This site asks an antibody to cover exposed hydrophobic side chains while also satisfying the charges, of both signs, and backbone polar groups scattered among them. The target is bacterial cytochrome c oxidase subunit III, possibly just one domain of it. All structures here are computed, so read every effect on binding as a prediction rather than a measurement.

Target sequence: MPLILIFIFVFSNGFSDDFITHFEYGQMLYQNPRGIGCHECHGLKGKGKPIVTYKENGKTKKILAPEIYSLPKKRFFEALYDKKAKLMPKYFLTKDEVQSLYDYLRAVNVRAD

Starting antibody Fv: VH: EVQLVESGGGLVQPGGSLRLSCAASGFTFSNYLMSWVRQAPGKGLEWVSVINDDGDTPYADSVKGRFTISRHNSKNTLYLQMNSLRAEDTAVYYCARFRLFFDVWGQGTTVTVSS VL: DIVMTQSPSFLSASVGDRVTITCRASQGIGNSLAWYQQKPGKAPKLLIYAASKLKSGVPSRFSGSGSGTEFTLTISSLQPEDFATYYCQQIYFGASVTFGQGTKLEIK

In silico complex, binder last:
């Protein structure tokens, strides 16, 4: 009976006092930010997508939600606190939660090499 | 362990004031939204207010202008100042940590507003 | 405000029964819904978040489902300790929070 296996299992139980990992929290908050999910406009990975289709002079036009996963941290935070945005909803989030959103979007878009 | 402990409840006359406190431990208090939720005797849960680390402090319509939520982050304490109390404010008042939803609750403190 | 309507308001069942409690939102809330259990004289306890995700330490006989406007809490095999009042709760628009009126579950 190897004692090494017992030690490995003990370590696995000792690292989470939180029911959600940092990545899981960011992912869940991205879809449920106490309002319309970020993904409904920006896509599941924050790559952007069309959000509004309208007609102008008989022609179909689109408004695009921008890509956000590569924004500098400062711009990402400023965009969530911009009270003058017409189409971007206002969210009730802590700074730690905005950090979790930022970290999620960068992590989900990192290539596995 | 994560804990929330409310205090400051009691018997008060209509028109009076009370200040509730909630002592937090076992987590980084300043990182979290904190909330008050109340429950009148024999009734359901009613949200009262929530506070961020800066900015807006939204209130339920039933308490706007009378109640003030505040926090002291270095003391790990949440407060509810209740003014112009009415009989319908009689309830158990819970302190709650607001992560995705209310994931940690205190035991509650009882406020009774009666002549 | 989003109105949360639970049904039934009162439920009586035997140990071992499968119990279903429903919650309806007055408008679409995606999966921004939680379920709480409250025993007499105790604070509420989070059971399920994001409509279907079980909080750590909650027995696997509890499950949640639904999205949009219709949600269910299911207890697959009722135990004596499940005697409680159950609340659904939404938090879809900002920090404005509403609870359902509650479902009181009695064990025969």
């Amino acid at each position: 009976m190897p004692l090494i296996l017992i030690f490995i299992f003990v370590f696995s139980n000792g690292f989470s006092d939180d029911f959600i990992t940092h990545f899981e929290y960011g992912q869940m908050l991205y879809q449920n930010p106490r309002g319309i999910g970020c993904h409904e406009c920006h896509g599941l990975k924050g790559k952007g997508k069309p959000i509004v289709t309208y007609k102008e002079n008989g022609k179909t036009k689109k408004i695009l939600a921008p890509e956000i996963y590569s924004l500098p941290k400062k711009r990402f935070f400023e965009a969530l606190y911009d009270k003058k945005a017409k189409l971007m909803p206002k969210y009730f989030l802590t700074k730690d939660e905005v950090q979790s959103l930022y970290d999620y979007l960068r992590a989900v878009n990192v290539r596995a090499d | 362990e994560v804990q929330l402990v409310e205090s400051g409840g009691g018997l008060v006359q209509p028109g009076g004031s009370l200040r509730l406190s909630c002592a937090a431990s076992g987590f980084t208090f300043s990182n979290y939204l904190m909330s008050w939720v109340r429950q009148a005797p024999g009734k359901g849960l009613e949200w009262v207010s929530v506070i961020n680390d800066d900015g807006d402090t939204p209130y339920a319509d039933s308490v706007k202008g009378r109640f003030t939520i505040s926090r002291h982050n270095s003391k790990n304490t949440l407060y509810l100042q209740m003014n112009s109390l009415r009989a319908e404010d009689t309830a158990v008042y819970y302190c709650a940590r607001f992560r995705l939803f209310f994931d940690v609750w205190g035991q509650g403190t009882t406020v009774t507003v009666s002549s | 405000d989003i109105v949360m309507t639970q049904s039934p308001s009162f439920l009586s069942a035997s140990v071992g029964d499968r119990v279903t409690i429903t919650c309806r939102a007055s408008q679409g809330i995606g999966n921004s819904l939680a379920w709480y259990q409250q025993k007499p004289g105790k604070a509420p306890k989070l059971l399920i978040y994001a409509a279907s995700k079980l909080k750590s330490g909650v027995p696997s006989r509890f499950s949640g489902s639904g999205s949009g406007t219709e949600f269910t809490l299911t207890i697959s095999s009722l135990q004596p300790e499940d005697f409680a009042t159950y609340y659904c709760q939404q938090i879809y628009f900002g920090a404005s929070v509403t609870f359902g009126q509650g479902t009181k579950l009695e064990i025969k």

Numbering is sequential along each chain. Antibody residues carry a VH or VL label, and unlabelled residues belong to the target. At the start, CDR-H2 and VH Leu33 gather around Phe92 and Thr94, CDR-H3 reaches Asp18, Tyr25, Met28 and Arg34, and VL lies against Phe19 and the loop from Asn32 to Ile36. Each round is compared with the working design, the best so far.

Round 1 combines VH Y32D, VH L33P and VL K53R, and the model finds the variant far less likely to bind. It yields no reliable pose, so only the old contacts are known: VH Tyr32 grazes Asp18 and Thr94, VH Leu33 rests on Phe92 and Thr94, and VL Lys53 lies on Met28. A carboxylate near Asp18 could be repelled, and proline could distort CDR-H1, but neither is tested alone.

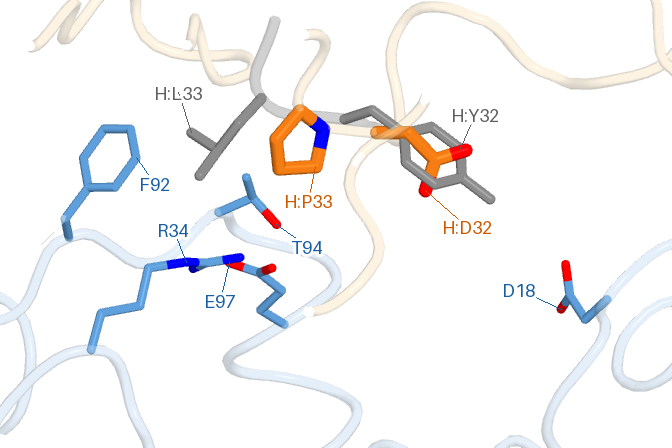
VH L33P and Y32D near target Asp18, Phe92 and Thr94, with old side chains gray, new ones orange and target residues blue. Each close-up shows one of several predicted models, with close polar atoms joined by dashes; only those that persist from model to model count as bonds in the text.

Round 2 tries VH L33Y, VH R99E and VL Y49I, and binding becomes much less likely by the model, again without a trustworthy pose. VH Arg99 normally forms a salt bridge with Asp18, so glutamate would turn attraction into repulsion. Disturbing VH Leu33, or the framework residue VL Tyr49 on Phe19, Ile20 and Met28, may contribute too.

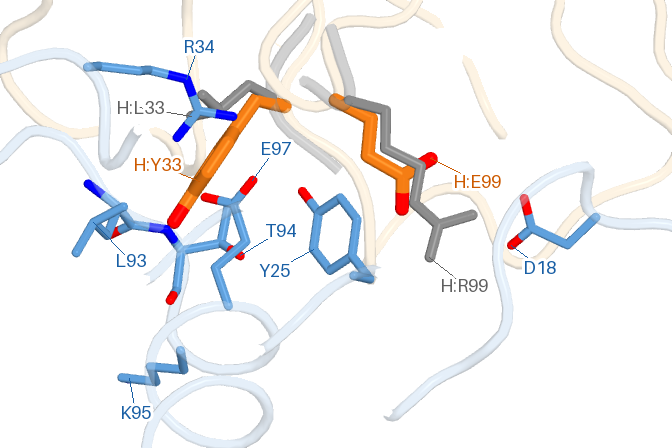
VH L33Y and R99E laid onto the earlier pose, near target Asp18, Tyr25, Arg34 and Thr94.

Round 3 pairs VH Y32F with VH F98Y. The model rates this more likely to bind, and it becomes the working design. VH Phe32 still brushes Thr94 but no longer Asp18, while VH Tyr98 touches Arg34 more lightly than phenylalanine did. These contacts don't explain the gain, and neither mutation can claim it alone.

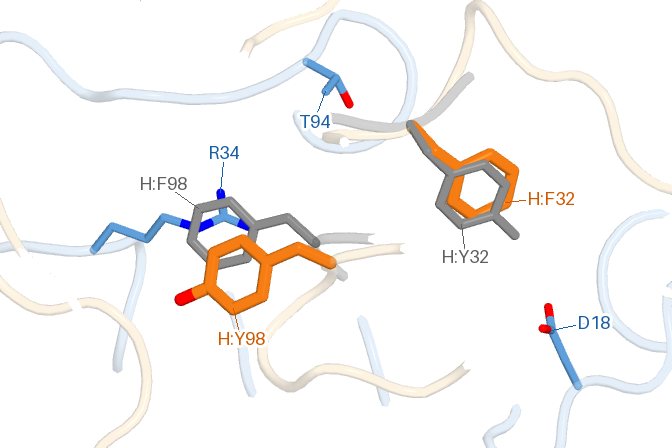
VH Y32F and F98Y with target Asp18, Arg34 and Thr94.

Round 4 makes VL I91N, which raises the modelled likelihood of binding and is carried forward. In the working design, this CDR-L3 isoleucine only skims Asn32, whereas asparagine hydrogen-bonds to it. VH Tyr98 also settles against Arg34. The likely lesson is that a polar target side chain is better served by a partner that can bond with it than by a nearby hydrocarbon.

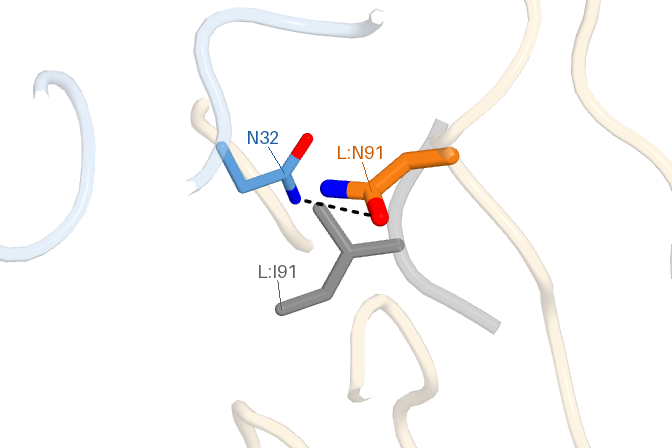
VL I91N beside target Asn32.

Round 5 introduces VH L100N, leaving the design about as likely to bind, by the model, so it is not kept. Leucine packs against Tyr25, Met28, Leu29 and Arg34. Asparagine gives up Tyr25 and Leu29 but hydrogen-bonds to Arg34 and the Asn32 backbone. Meanwhile, VH Arg99 loses its backbone bond to Arg34, and VH Asp103 sits close to the like-charged Asp18. Gains and losses seem to cancel.

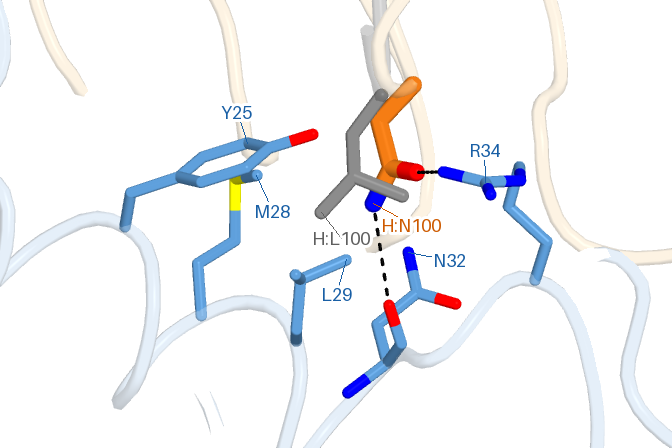
VH L100N among target Tyr25, Met28, Leu29, Asn32 and Arg34.

Round 6 brings VH R99L and VL K55L, a combination the model considers far less likely to bind. No dependable pose emerges. Leucine cannot reproduce the salt bridge from VH Arg99 to Asp18, a plausible cause, though the change at VL Lys55, which lies against Phe19, could also matter.

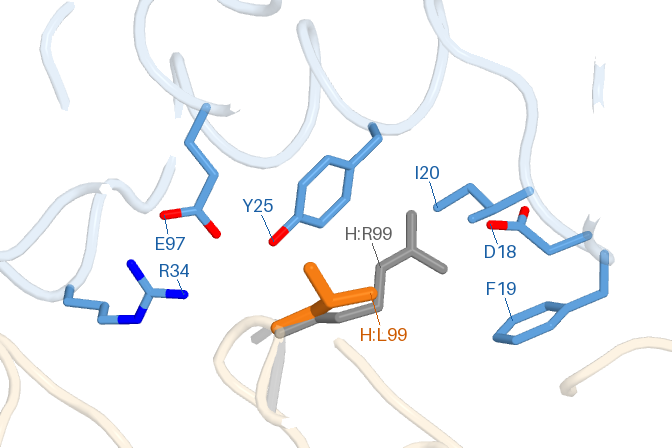
VH R99L laid onto the earlier pose, near target Asp18, Phe19 and Tyr25.

Round 7 tests VH N31D, VH L33F and VH D103I, and the predicted chance of binding falls sharply. VH Asn31 rests on Asp96, so aspartate puts like charges together. VH Phe33 reaches Arg34 and Leu93 as well as Phe92 and Thr94, but VH Asn52 loses both Phe92 and its bond to the Leu93 backbone, perhaps through crowding. VH Ile103 only grazes Phe19, where aspartate packed. Any of these could be responsible.

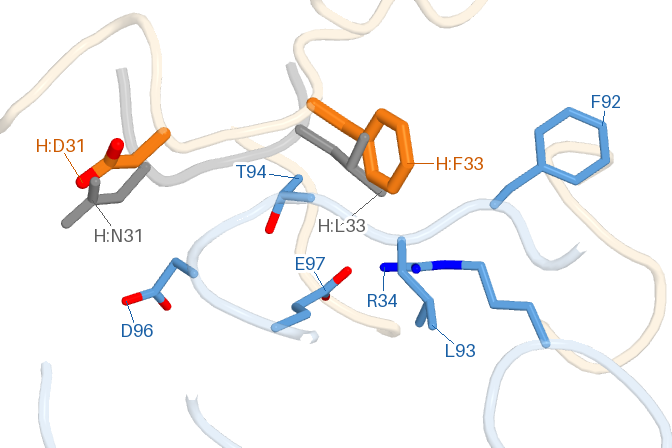
VH L33F and N31D near target Arg34, Phe92, Leu93, Thr94 and Asp96.

Round 8 makes VH N31G and VH P58Q, with no real change in how likely the model thinks binding is. Glycine gives up most of the contact with Asp96, while glutamine takes over proline's place on Phe92. VH Asp53 and VH Asp54 gain salt bridges to Lys95 and VH Leu33 reaches Arg34, but VH Asn52 loses its bond to Leu93. The working design stays as it is.

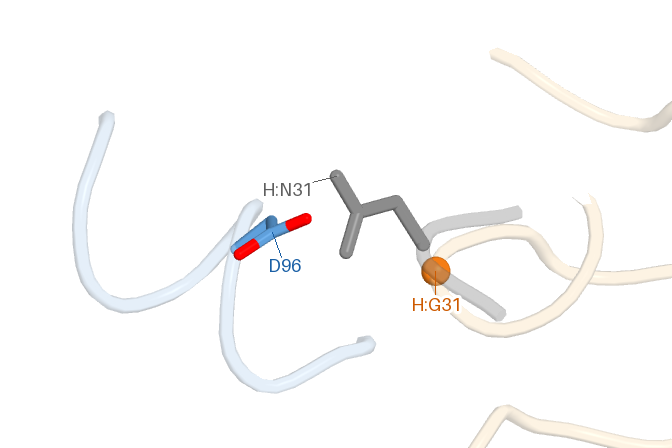
VH N31G beside target Asp96.

Round 9 combines VH T57A, VH L100N and VL A95P. By the model, this variant is more likely to bind, and all three mutations enter the working design. VH Asn100 makes the same trade as in round 5, VH position 57 has no steady target contact either way, and VL Pro95 sits on Phe92 as alanine did. VH Asp53 and VH Asp54 pair with Lys95, while VH Asp56 leaves Phe92 and VH Asn52 loses its Leu93 bond.

Since VH L100N alone made no difference, the gain presumably needs at least one of the other mutations. Proline may stiffen CDR-L3, but the contacts don't settle this.

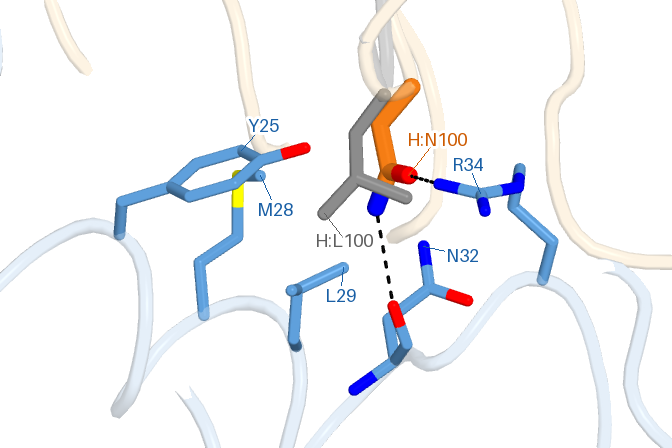
VH L100N with target Tyr25, Met28, Leu29, Asn32 and Arg34.

Round 10 tries VH R99Y, which the model judges less likely to bind. Tyrosine keeps the contact with Tyr25 and adds Phe19 and Ile20, but the Asp18 salt bridge is gone, and VL Tyr92 slips off Ile36. Even easing the close approach of VH Asp103 to Asp18 doesn't compensate. This single mutation suggests that charge matters more here than extra packing, consistent with rounds 2 and 6.

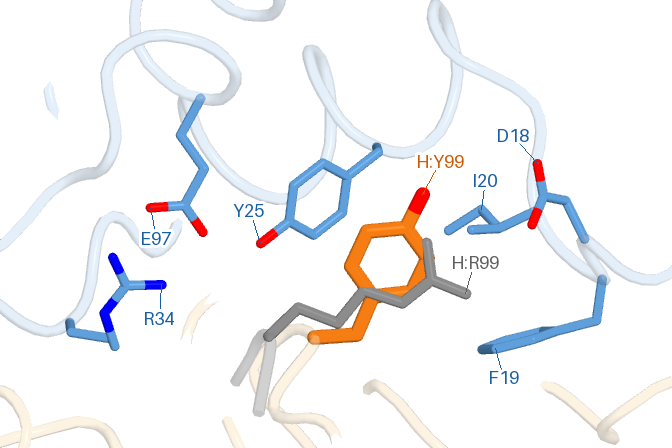
VH R99Y near target Asp18, Phe19, Ile20 and Tyr25.

Round 11 applies VH Y98E, VL Y92D and VL P95S, and the modelled likelihood of binding drops. Despite its complementary charge, VH Glu98 hardly reaches Arg34, where tyrosine packed. VL Asp92 keeps the backbone bond to Gly35 but loses the ring's packing on Gly35 and Ile36, while VL Ser95 still touches Phe92. VL Asn91 also lets go of Asn32, and VH Phe101 of Phe19. New salt bridges, from VH Arg97 to Asp18 and VH Arg99 to Asp96, apparently cannot offset these losses.

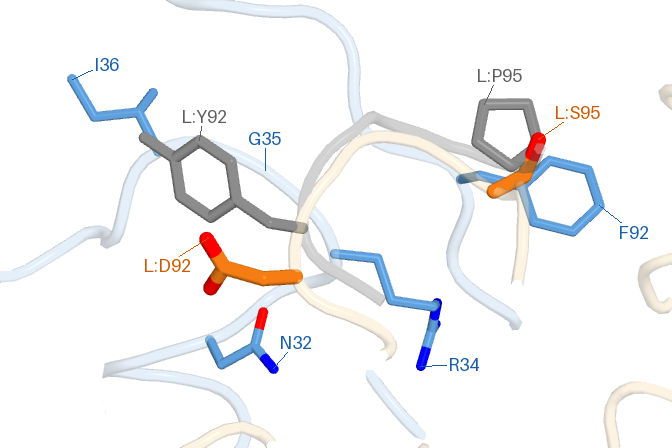
VL Y92D and P95S near target Gly35, Ile36 and Phe92.

Round 12 joins VH R99Y with VL Y49K and VL Y92F. Binding is much less likely according to the model, which finds no convincing pose. The working design has VH Arg99 on Asp18 and Tyr25, VL Tyr49 on Phe19, and VL Tyr92 on Gly35 and Ile36. VH R99Y alone cost less than this, so the VL mutations seem to add damage.

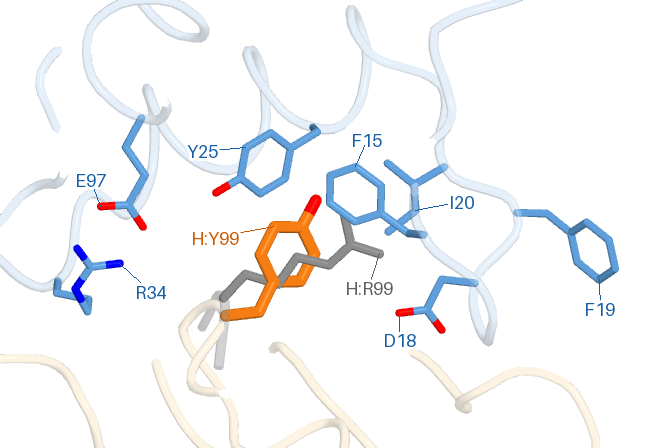
VH R99Y near target Asp18, Phe19, Ile20 and Tyr25.

Round 13 makes VH D54E, and the model sees binding as about equally likely, so aspartate stays. Both acids form a salt bridge with Lys95, whose flexible side chain can probably accommodate the extra methylene.

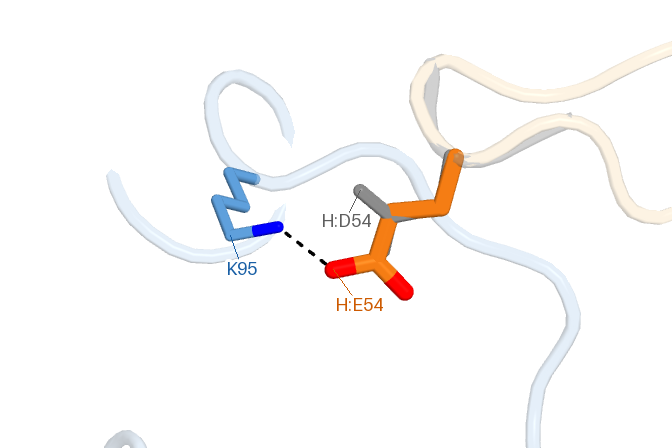
VH D54E beside target Lys95.

Round 14 pairs VH F32W with VH P58R, leaving the predicted chance of binding essentially level. Tryptophan packs against Asp18, where phenylalanine only brushed Thr94, and arginine keeps the Phe92 contact. VH Val2 and VH Arg97 pick up Asp17, but VH Asn31 loses its backbone bond to Thr94 and VL Tyr92 loses Ile36. This looks like an even exchange, and it is not adopted.

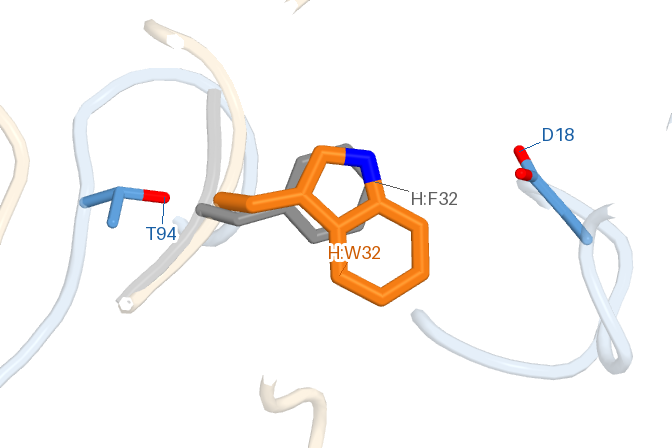
VH F32W with target Asp18 and Thr94.

Round 15 tests VL Y92F alone, which is neither more nor less likely to bind, by the model, and is not kept. Phenylalanine preserves the backbone bond to Gly35 and the packing on Gly35 and Ile36, so the hydroxyl appears dispensable. That points to VL Y49K as the likelier extra burden in round 12.

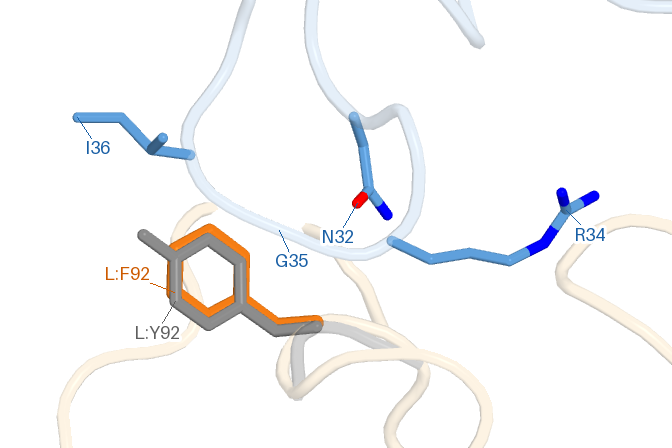
VL Y92F beside target Gly35 and Ile36.

The best design overall comes from round 9 and carries VH Y32F, T57A, F98Y and L100N with VL I91N and A95P. The model gives it a confident interface and finds it far more likely to bind than the starting antibody.

Final sequence: VH: EVQLVESGGGLVQPGGSLRLSCAASGFTFSNFLMSWVRQAPGKGLEWVSVINDDGDAPYADSVKGRFTISRHNSKNTLYLQMNSLRAEDTAVYYCARYRNFFDVWGQGTTVTVSS VL: DIVMTQSPSFLSASVGDRVTITCRASQGIGNSLAWYQQKPGKAPKLLIYAASKLKSGVPSRFSGSGSGTEFTLTISSLQPEDFATYYCQQNYFGPSVTFGQGTKLEIK

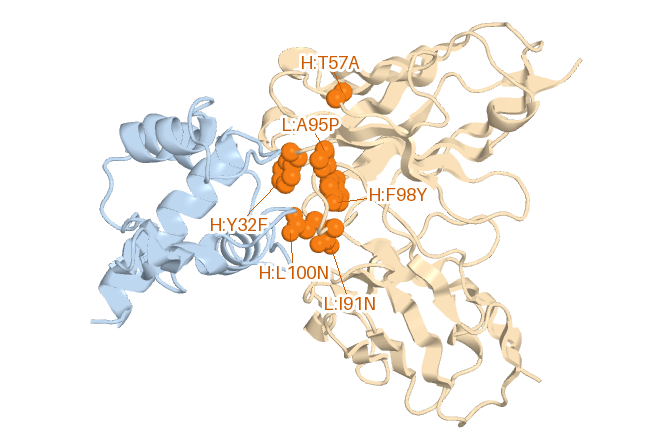
The final complex, with the target pale blue, the antibody pale orange and side chains that differ from the start shown as orange spheres.

For this target, the predictions favor arginine at VH 99 facing Asp18, a hydrogen-bonding asparagine at VL 91 facing Asn32, and CDR-H2 acids facing Lys95, with either aspartate or glutamate at VH 54. They also favor keeping aromatic rings at VH 98 on Arg34, VL 92 on Gly35 and Ile36, and VL 49 on Phe19, although the evidence against replacing them comes from combined mutations.

Phe92 is cradled by VH Leu33, VH Val50, VH Asn52, VH Pro58 and VL Pro95, while the CDR-L3 backbone bonds to Arg34 and Gly35. VH 58 tolerates glutamine or arginine in the pairs tested, and VH 100 accepts either leucine's packing or asparagine's hydrogen bonds.

The clearest thing to avoid is removing the positive charge at VH 99. More tentatively, the predictions argue against acids at VH 31 and VH 32, near Asp96 and Asp18, and against proline or a bulky aromatic at VH 33.